# Side-chain swaps in a nanobody directed at a Paenibacillus N-acetyltransferase

The target was an N-acetyltransferase from Paenibacillus: MFISLQDRLEDPIVQELIEYATLPEQEYVLAALKEYKEQDAMTLYGFEDEEQLVALIGIEKQNQEVQIKHLAVLPENRLKGYGRGIISEMISSVKPEVVTAETDEEAVDFYRNIGFIVYSLGEKYPGVERFRCVFEIEEEE

The starting binder was this nanobody, numbered sequentially along its chain: QVQLVETGGGLVQPGGSLRLSCTASGFTFDTSDMTWYRQAPGKQRELVAVIRSGGINSNYTDSVRGRFTISRDNTKNMVYLQMNSLKPEDTAVYYCNVPRSSSWGQGTQVTVSS

Computed backbone of the complex, before any changes:
């Protein structure tokens, strides 16, 4: 079940989950949660499976564009499609025209495999390359 | 139990590059997040980078973002740290680990000096 986590930002399970999308230290976790608490454009969503919160996605929405800021799945639930699934649920709920993410060489295939178009942002040093991933929701006509 | 062996350190000049390797055993590598830490003389060990299982996330501290790349090879139970544009302040012993583990390897020394 896809749900908002905006009234649960202090819950221990939410703090645990977002840690998997930050540096794994409390100062980074609290800083990320503060952004969702204080910035109207940022919303944290979760996915519950059998009444257990197993994944989260944090987004920043401006007009009809959503940027994925955080994406995390509990360790025991990874590689089971929850990452793809929560993005799909977010799209169905928020109904954006465009979804973007910025990522690195290690994670870019995840986005490519679920249908994002991948653009290189350049390589500042050998072996250090960033990518912009774009998914456009097509209008039906 | 948990065993971590770091290699690939050395002496390099500022602006140089090194690739660190970590061989891990004693736990289920494929489902574990992996981290690199570093410790300079007289300082506390600090987080450098993390790579998550499942290929969704990698995160870096601000001081290394854009210069370092963490990667993994699940078929070899290895994690890597590609280090570019090295600076004297990157001088440290580098360690790999899982988050919240109390078991540490010996680390590998990186010295950036002209």
């Amino acid at each position: 079940m896809f749900i908002s986590l905006q009234d649960r930002l202090e819950d221990p399970i939410v703090q645990e989950l977002i840690e998997y999308a930050t540096l794994p230290e409390q100062e980074y976790v609290l800083a990320a949660l503060k952004e969702y608490k204080e910035q109207d454009a940022m919303t944290l969503y979760g996915f519950e499976d059998e009444e257990q919160l197993v994944a989260l996605i944090g987004i920043e929405k401006q007009n009809q564009e959503v940027q994925i800021k955080h994406l995390a799945v509990l360790p025991e639930n990874r590689l089971k499609g929850y990452g793809r699934g929560i993005i799909s649920e977010m799209i169905s709920s928020v109904k954006p025209e465009v979804v973007t993410a910025e990522t690195d060489e290690e994670a870019v295939d995840f986005y490519r495999n679920i249908g994002f178009i991948v653009y290189s942002l350049g390589e500042k040093y050998p072996g250090v390359e960033r990518f912009r991933c774009v998914f456009e929701i097509e209008e039906e006509e | 139990q948990v065993q971590l062996v770091e290699t690939g350190g050395g002496l390099v000049q500022p602006g140089g590059s090194l690739r660190l390797s970590c061989t891990a055993s004693g736990f289920t590598f494929d489902t574990s997040d992996m981290t690199w830490y570093r410790q300079a003389p007289g300082k506390q060990r600090e987080l450098v980078a993390v790579i998550r299982s499942g290929g969704i996330n990698s995160n870096y501290t601000d001081s290394v973002r854009g210069r370092f790349t963490i990667s993994r090879d699940n078929t070899k139970n290895m994690v890597y740290l590609q280090m570019n544009s090295l600076k004297p302040e990157d001088t440290a012993v580098y360690y790999c680990n899982v988050p919240r583990s109390s078991s540490w390897g010996q680390g590998t020394q990186v010295t950036v000096s002209s």

All structures and binding outcomes described here were predicted by computation, and none was measured.

## Polar contacts across the three binding loops

The first round changed binder Ser58 to Ala in CDR2 and Arg100 to Met in CDR3. The serine had hydrogen-bonded to target Asp104, and the arginine had formed a salt bridge with target Glu19. The swaps rendered the binder far less potent in predicted binding, and the starting design remained the template, the best design so far. The variant had no reliable modelled placement. Losing polar partners may have mattered, but neither swap could be blamed individually.

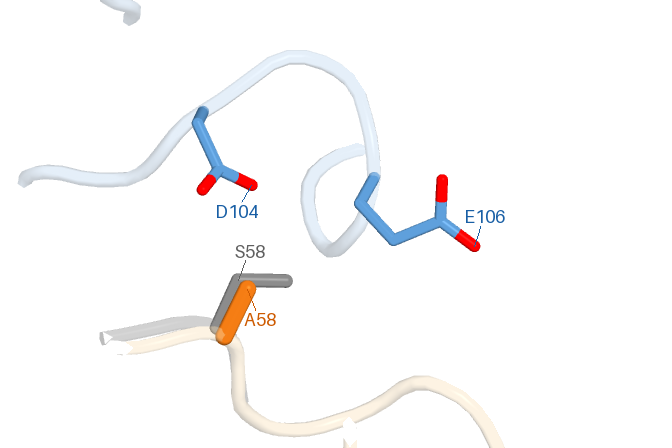
Binder Ser58 to Ala near target Asp104 and Glu106, with the old side chain gray, the new one orange and target residues blue. Throughout, dashed lines are the polar contacts of just the one model drawn; the text goes by what most predictions agree on, which may be fewer bonds.

Round 2 combined Asp33 to Gly in CDR1 with Ser58 to Gly. Asp33 had formed a salt bridge with target Arg78, while Ser58 bonded to target Asp104. Judged against the template, the variant's predicted hold was far looser. Its position on the target was uncertain. Glycine removes side-chain contacts and frees the backbone, and either effect could have contributed.

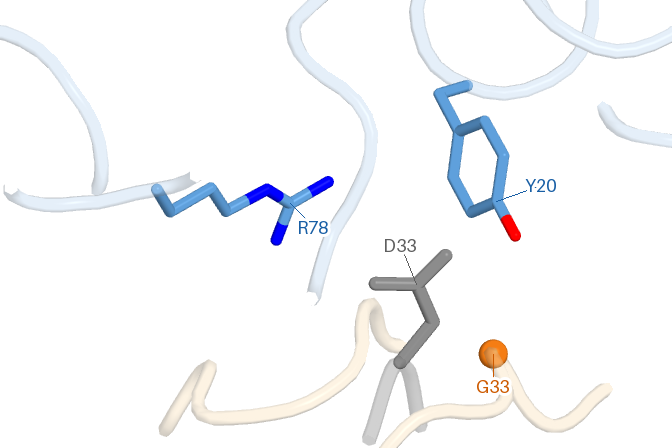
Binder Asp33 to Gly, with target Tyr20 and Arg78.

Round 3 changed Arg52 to Phe and Gly54 to Met in CDR2. Arg52 had hydrogen-bonded to the target backbone at Glu19, Tyr20 and Thr22 and rested against Tyr20, despite the nearby positive charge of target Arg78. Gly54 had only grazed target Leu79. Predicted affinity was greatly diminished versus the template. No dependable complex emerged. Phenylalanine cannot donate arginine's hydrogen bonds, although the added bulk of methionine might also have interfered.

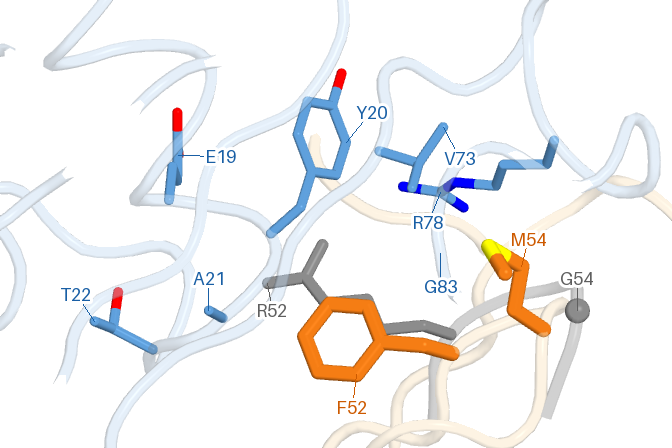
Binder Arg52 to Phe and Gly54 to Met, with target Glu19 through Thr22, Val73 and Arg78.

Round 4 changed Pro99 to Val and Arg100 to Gly. Pro99 had made no persistent target contact, whereas Arg100 paired with target Glu19. The computed verdict was a large gain, and this variant became the template. Val99 lay against target Pro24, while Gly100 had no lasting partner. Elsewhere, the backbone of binder Ser53 bonded to target Arg78, and binder Asn57 met target Ala21. Nonpolar contact and a less constrained CDR3 plausibly outweighed the lost salt bridge, though the two swaps were never separated.

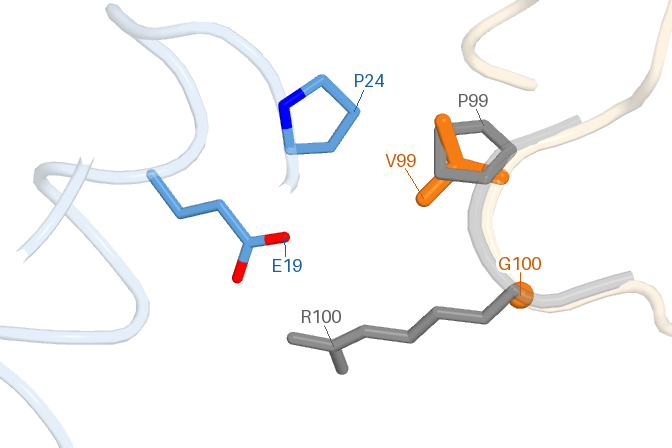
Binder Pro99 to Val and Arg100 to Gly, with target Glu19 and Pro24.

## The surface around target Tyr20 and Arg78

Round 5 paired Thr35 to Ser with Ser53 to Asp. Thr35 had brushed target Pro24, and Ser53 had bonded to target Arg78 through both side chain and backbone. What the pair produced was much weaker predicted binding than the template's. The complex could not be modelled with confidence, leaving the loss unexplained, since aspartate might have been expected to suit a neighbouring arginine.

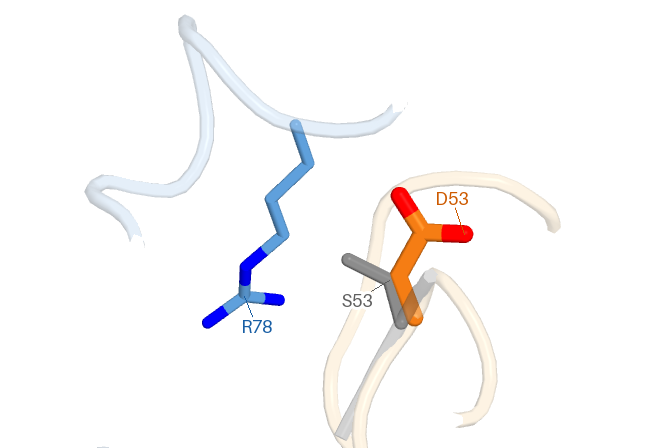
Binder Ser53 to Asp, with target Arg78.

Round 6 changed only Arg52 to Glu, replacing the side chain that bonded to the backbone of target Glu19, Tyr20 and Thr22. The swap rendered the binder far less potent in modelled binding. No clear docking arrangement was found. Glutamate offers no donors to backbone carbonyls, and its charge may also have been unwelcome near target Glu19.

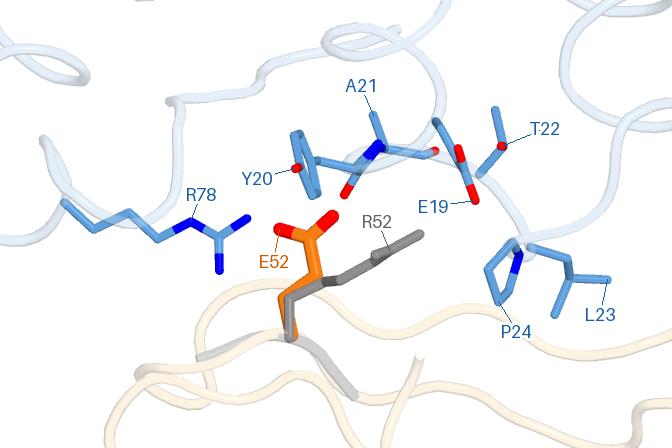
Binder Arg52 to Glu, overlaid on the template's pose, with target Glu19 through Pro24 and Arg78.

Round 7 combined Arg52 to Tyr with Ser53 to Tyr, altering the partners of the target backbone around Tyr20 and of target Arg78, respectively. Against the template, the predicted hold was far looser. Tyr52 still leaned on target Tyr20 and bonded to the backbone of Glu19 and Thr22, but lost the bond to Tyr20. Tyr53 bonded to the backbone of target Pro75 and contacted Pro75, Arg78 and Leu79, but lacked serine's side-chain bond to Arg78. The added contact apparently could not replace the original hydrogen bonding.

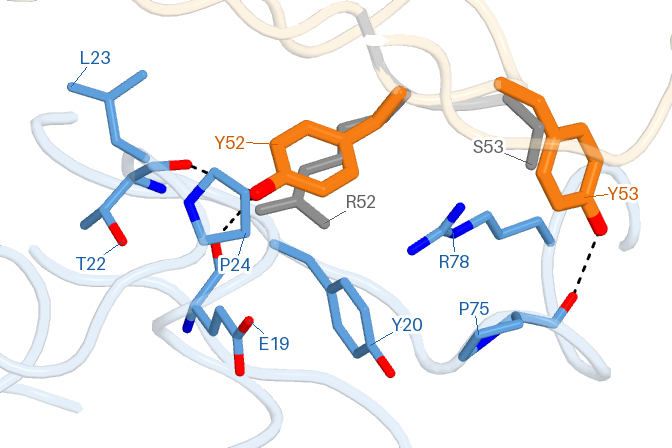
Binder Arg52 to Tyr and Ser53 to Tyr, with target Glu19, Tyr20, Thr22, Pro75 and Arg78.

Round 8 changed Asn57 to Asp and Asn59 to Phe. Asn57 had bonded to the backbone of target Tyr20 and Leu71 and touched Ala21. Asn59 had bonded to the backbone of target Ala21 while lying against Thr22 and Leu23. Predicted affinity fell far below the template's. Asp57 bonded instead to target Thr103, near the like charge of Asp104, and Phe59 made only packing contacts. Binder Ile56 also left target Phe110. The amides had probably helped hold CDR2 against the target's main chain.

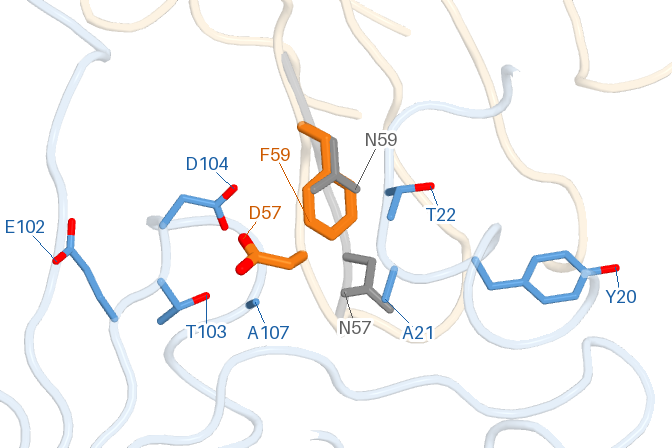
Binder Asn57 to Asp and Asn59 to Phe, with target Tyr20, Ala21, Thr22, Thr103 and Asp104.

## The nonpolar side chains of CDR2

Round 9 changed Ile56 to Ala, shortening a side chain that sat against target Leu71 and Phe110. The computed verdict was a large loss against the template. The variant had no convincing bound position, perhaps because a methyl group was too small to cover this hydrophobic patch.

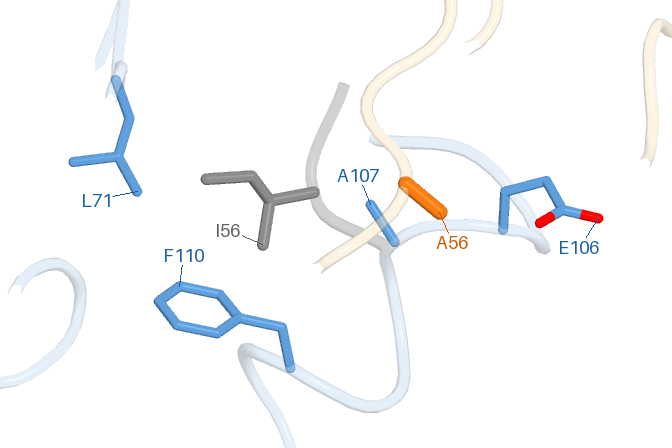
Binder Ile56 to Ala, overlaid on the template's pose, with target Leu71, Glu106, Ala107 and Phe110.

Round 10 changed Val50 to Phe, enlarging a residue that rested on target Leu23 and Pro24. What this produced was much weaker predicted binding. No trustworthy complex was obtained, but the ring may have overfilled a space that valine already occupied well.

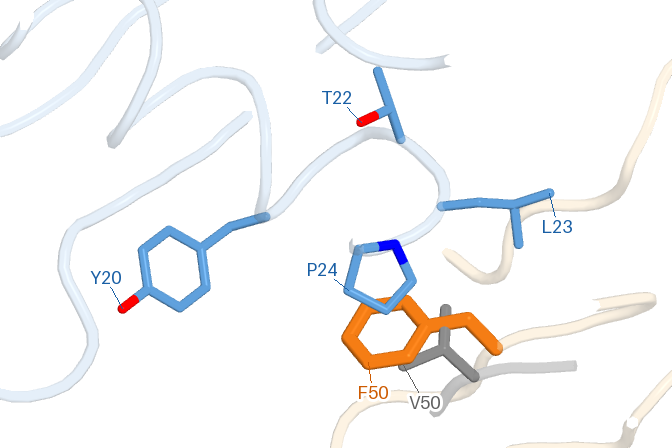
Binder Val50 to Phe, with target Tyr20, Thr22, Leu23 and Pro24.

## Charged and polar neighbours of target Arg78

Round 11 changed Arg52 to Lys, keeping a positive charge at the position that bonded to the target backbone around Tyr20. The swap rendered the binder far less potent than the template in predicted binding. Its placement was unresolved. Together with the other substitutions here, this suggested that arginine's flat, branched array of donors mattered beyond its charge.

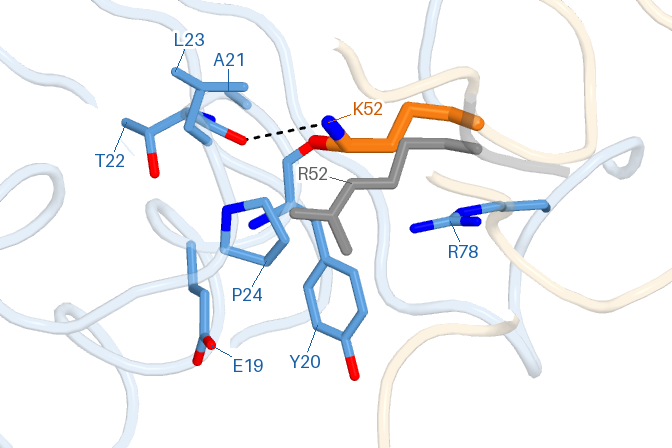
Binder Arg52 to Lys, with target Glu19 through Pro24 and Arg78.

Round 12 changed Asp33 to Leu, replacing the salt-bridge partner of target Arg78. Judged against the template, the predicted hold was far looser. No reliable contacts could be assigned. Leucine roughly matches aspartate in shape but, like the earlier glycine, is uncharged, so the carboxylate was probably important.

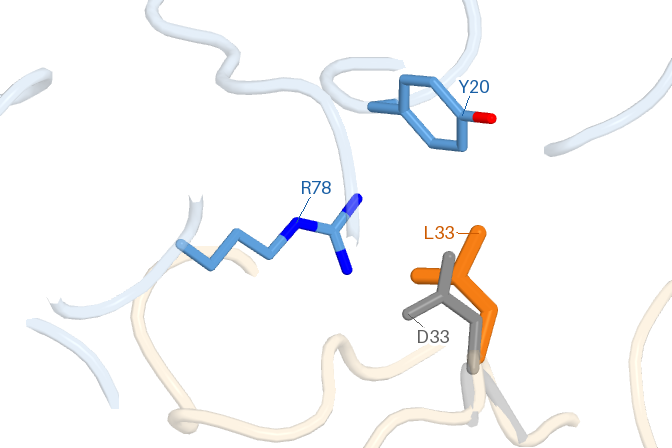
Binder Asp33 to Leu, overlaid on the template's pose, with target Tyr20 and Arg78.

Round 13 changed Ser53 to Tyr alone, exchanging the serine that bonded to target Arg78. Predicted affinity was diminished versus the template. Tyr53 contacted target Pro75 and Arg78, bonded to the Pro75 backbone and kept its own backbone bond to Arg78, but the side-chain bond to Arg78 disappeared, plausibly explaining the decline. The steeper fall in round 7 implied that Tyr52 had carried an additional cost.

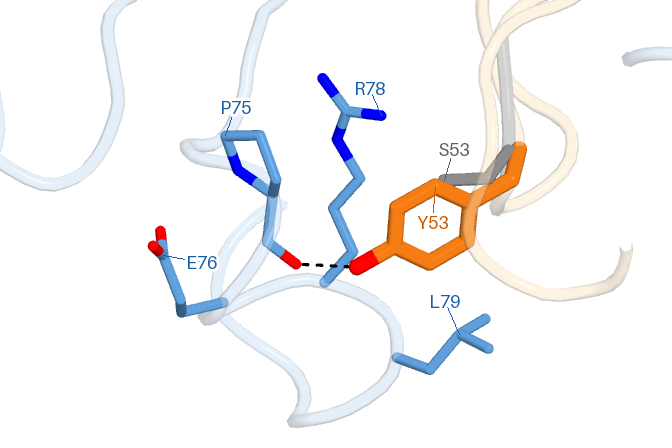
Binder Ser53 to Tyr, with target Pro75, Glu76, Arg78 and Leu79.

## The surface around target Leu71, Asp104 and Phe110

Round 14 combined Ile56 to Leu with Asn59 to Pro. Ile56 had covered target Leu71 and Phe110, and Asn59 had bonded to the backbone of target Ala21. The computed verdict was a large loss. Leu56 met target Val73 instead, and Pro59 touched target Thr22 and Leu23 without the hydrogen bond. Binder Asn57 lost its contact with target Ala21 and its bond to Leu71, although binder Tyr37 gained a bond to target Glu25. Either the altered branching or proline's rigidity could have displaced the loop.

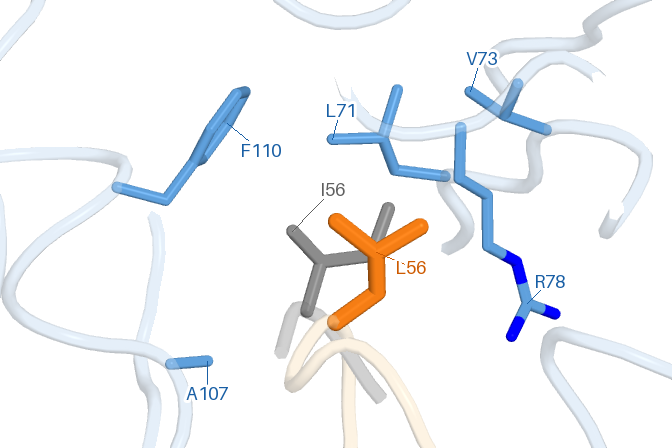
Binder Ile56 to Leu, with target Leu71, Val73, Arg78, Ala107 and Phe110.

Round 15 changed Ser58 to Thr. In the current template, this serine only skimmed target Asp104 and Glu106. What the swap produced was tighter predicted binding, and it joined Val99 and Gly100 in a new template. Thr58 hydrogen-bonded to target Asp104 and pressed against Glu106. Binder Asn59 gained a bond to the backbone of target Thr22, while binder Ser53 lost its backbone bond to target Arg78 and binder Asn57 its bond to target Tyr20. The extra methyl group likely added contact and helped orient the hydroxyl.

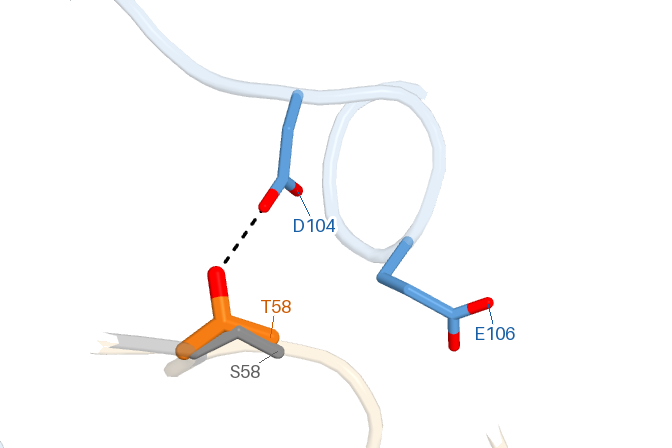
Binder Ser58 to Thr, with target Asp104 and Glu106.

Round 16 changed Gly54 to Trp, where glycine had scarcely reached target Leu79. The swap rendered the binder far less potent in predicted binding than the new template. Trp54 spread across target Val73, Arg78, Leu79, Gly83 and Phe110, while binder Thr61 parted from target Leu23. These contacts did not readily explain the loss, though a bulky residue may have strained the loop.

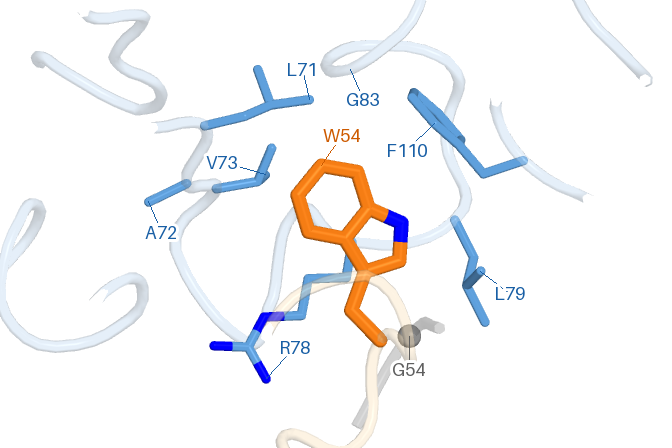
Binder Gly54 to Trp, with target Val73, Arg78, Leu79, Gly83 and Phe110.

## The interface as a whole

The best design came from round 15 and carried Ser58 to Thr, Pro99 to Val and Arg100 to Gly. It was predicted to bind far better than the starting nanobody, through a confidently modelled interface.

Its sequence was: QVQLVETGGGLVQPGGSLRLSCTASGFTFDTSDMTWYRQAPGKQRELVAVIRSGGINTNYTDSVRGRFTISRDNTKNMVYLQMNSLKPEDTAVYYCNVVGSSSWGQGTQVTVSS

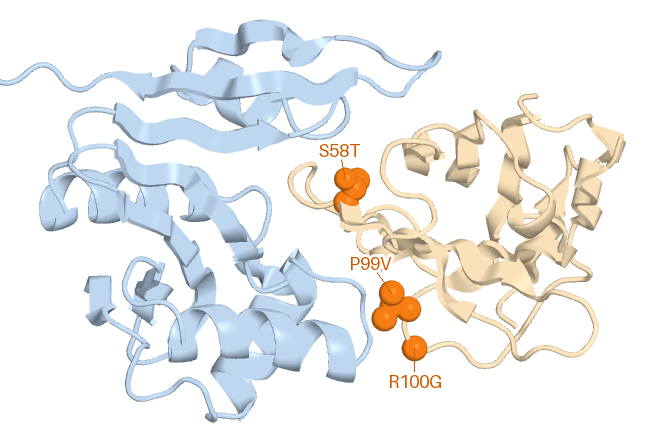
The final complex, with the target pale blue, the binder pale orange and side chains differing from the start as orange spheres.

The predictions favored an interface carried mainly by CDR2. Binder Arg52, Asn57 and Asn59 supplied guanidinium and amide groups to the target backbone at Glu19 through Thr22 and at Leu71. Target Arg78 was best met by an acid at binder position 33 and a small hydroxyl side chain at 53, and target Asp104 and Glu106 by threonine at 58. Branched aliphatic residues suited the nonpolar patches: binder Ile56 on target Leu71 and Phe110, binder Val50 on target Leu23 and Pro24, and binder Val99, introduced alongside Gly100, on target Pro24. Framework contacts, including binder Leu47 on target Leu23 through Glu25 and binder Asn84 on target Tyr125, went untested.

The predictions disfavored replacing binder Arg52, even with lysine, removing the charge at 33, shrinking Ile56, or placing aromatic rings at 50, 53 or 54. Changes to Asn57 and Asn59 also fared poorly, though only in paired swaps. On this surface, they favored well-placed hydrogen bonds and closely fitting side chains over added bulk.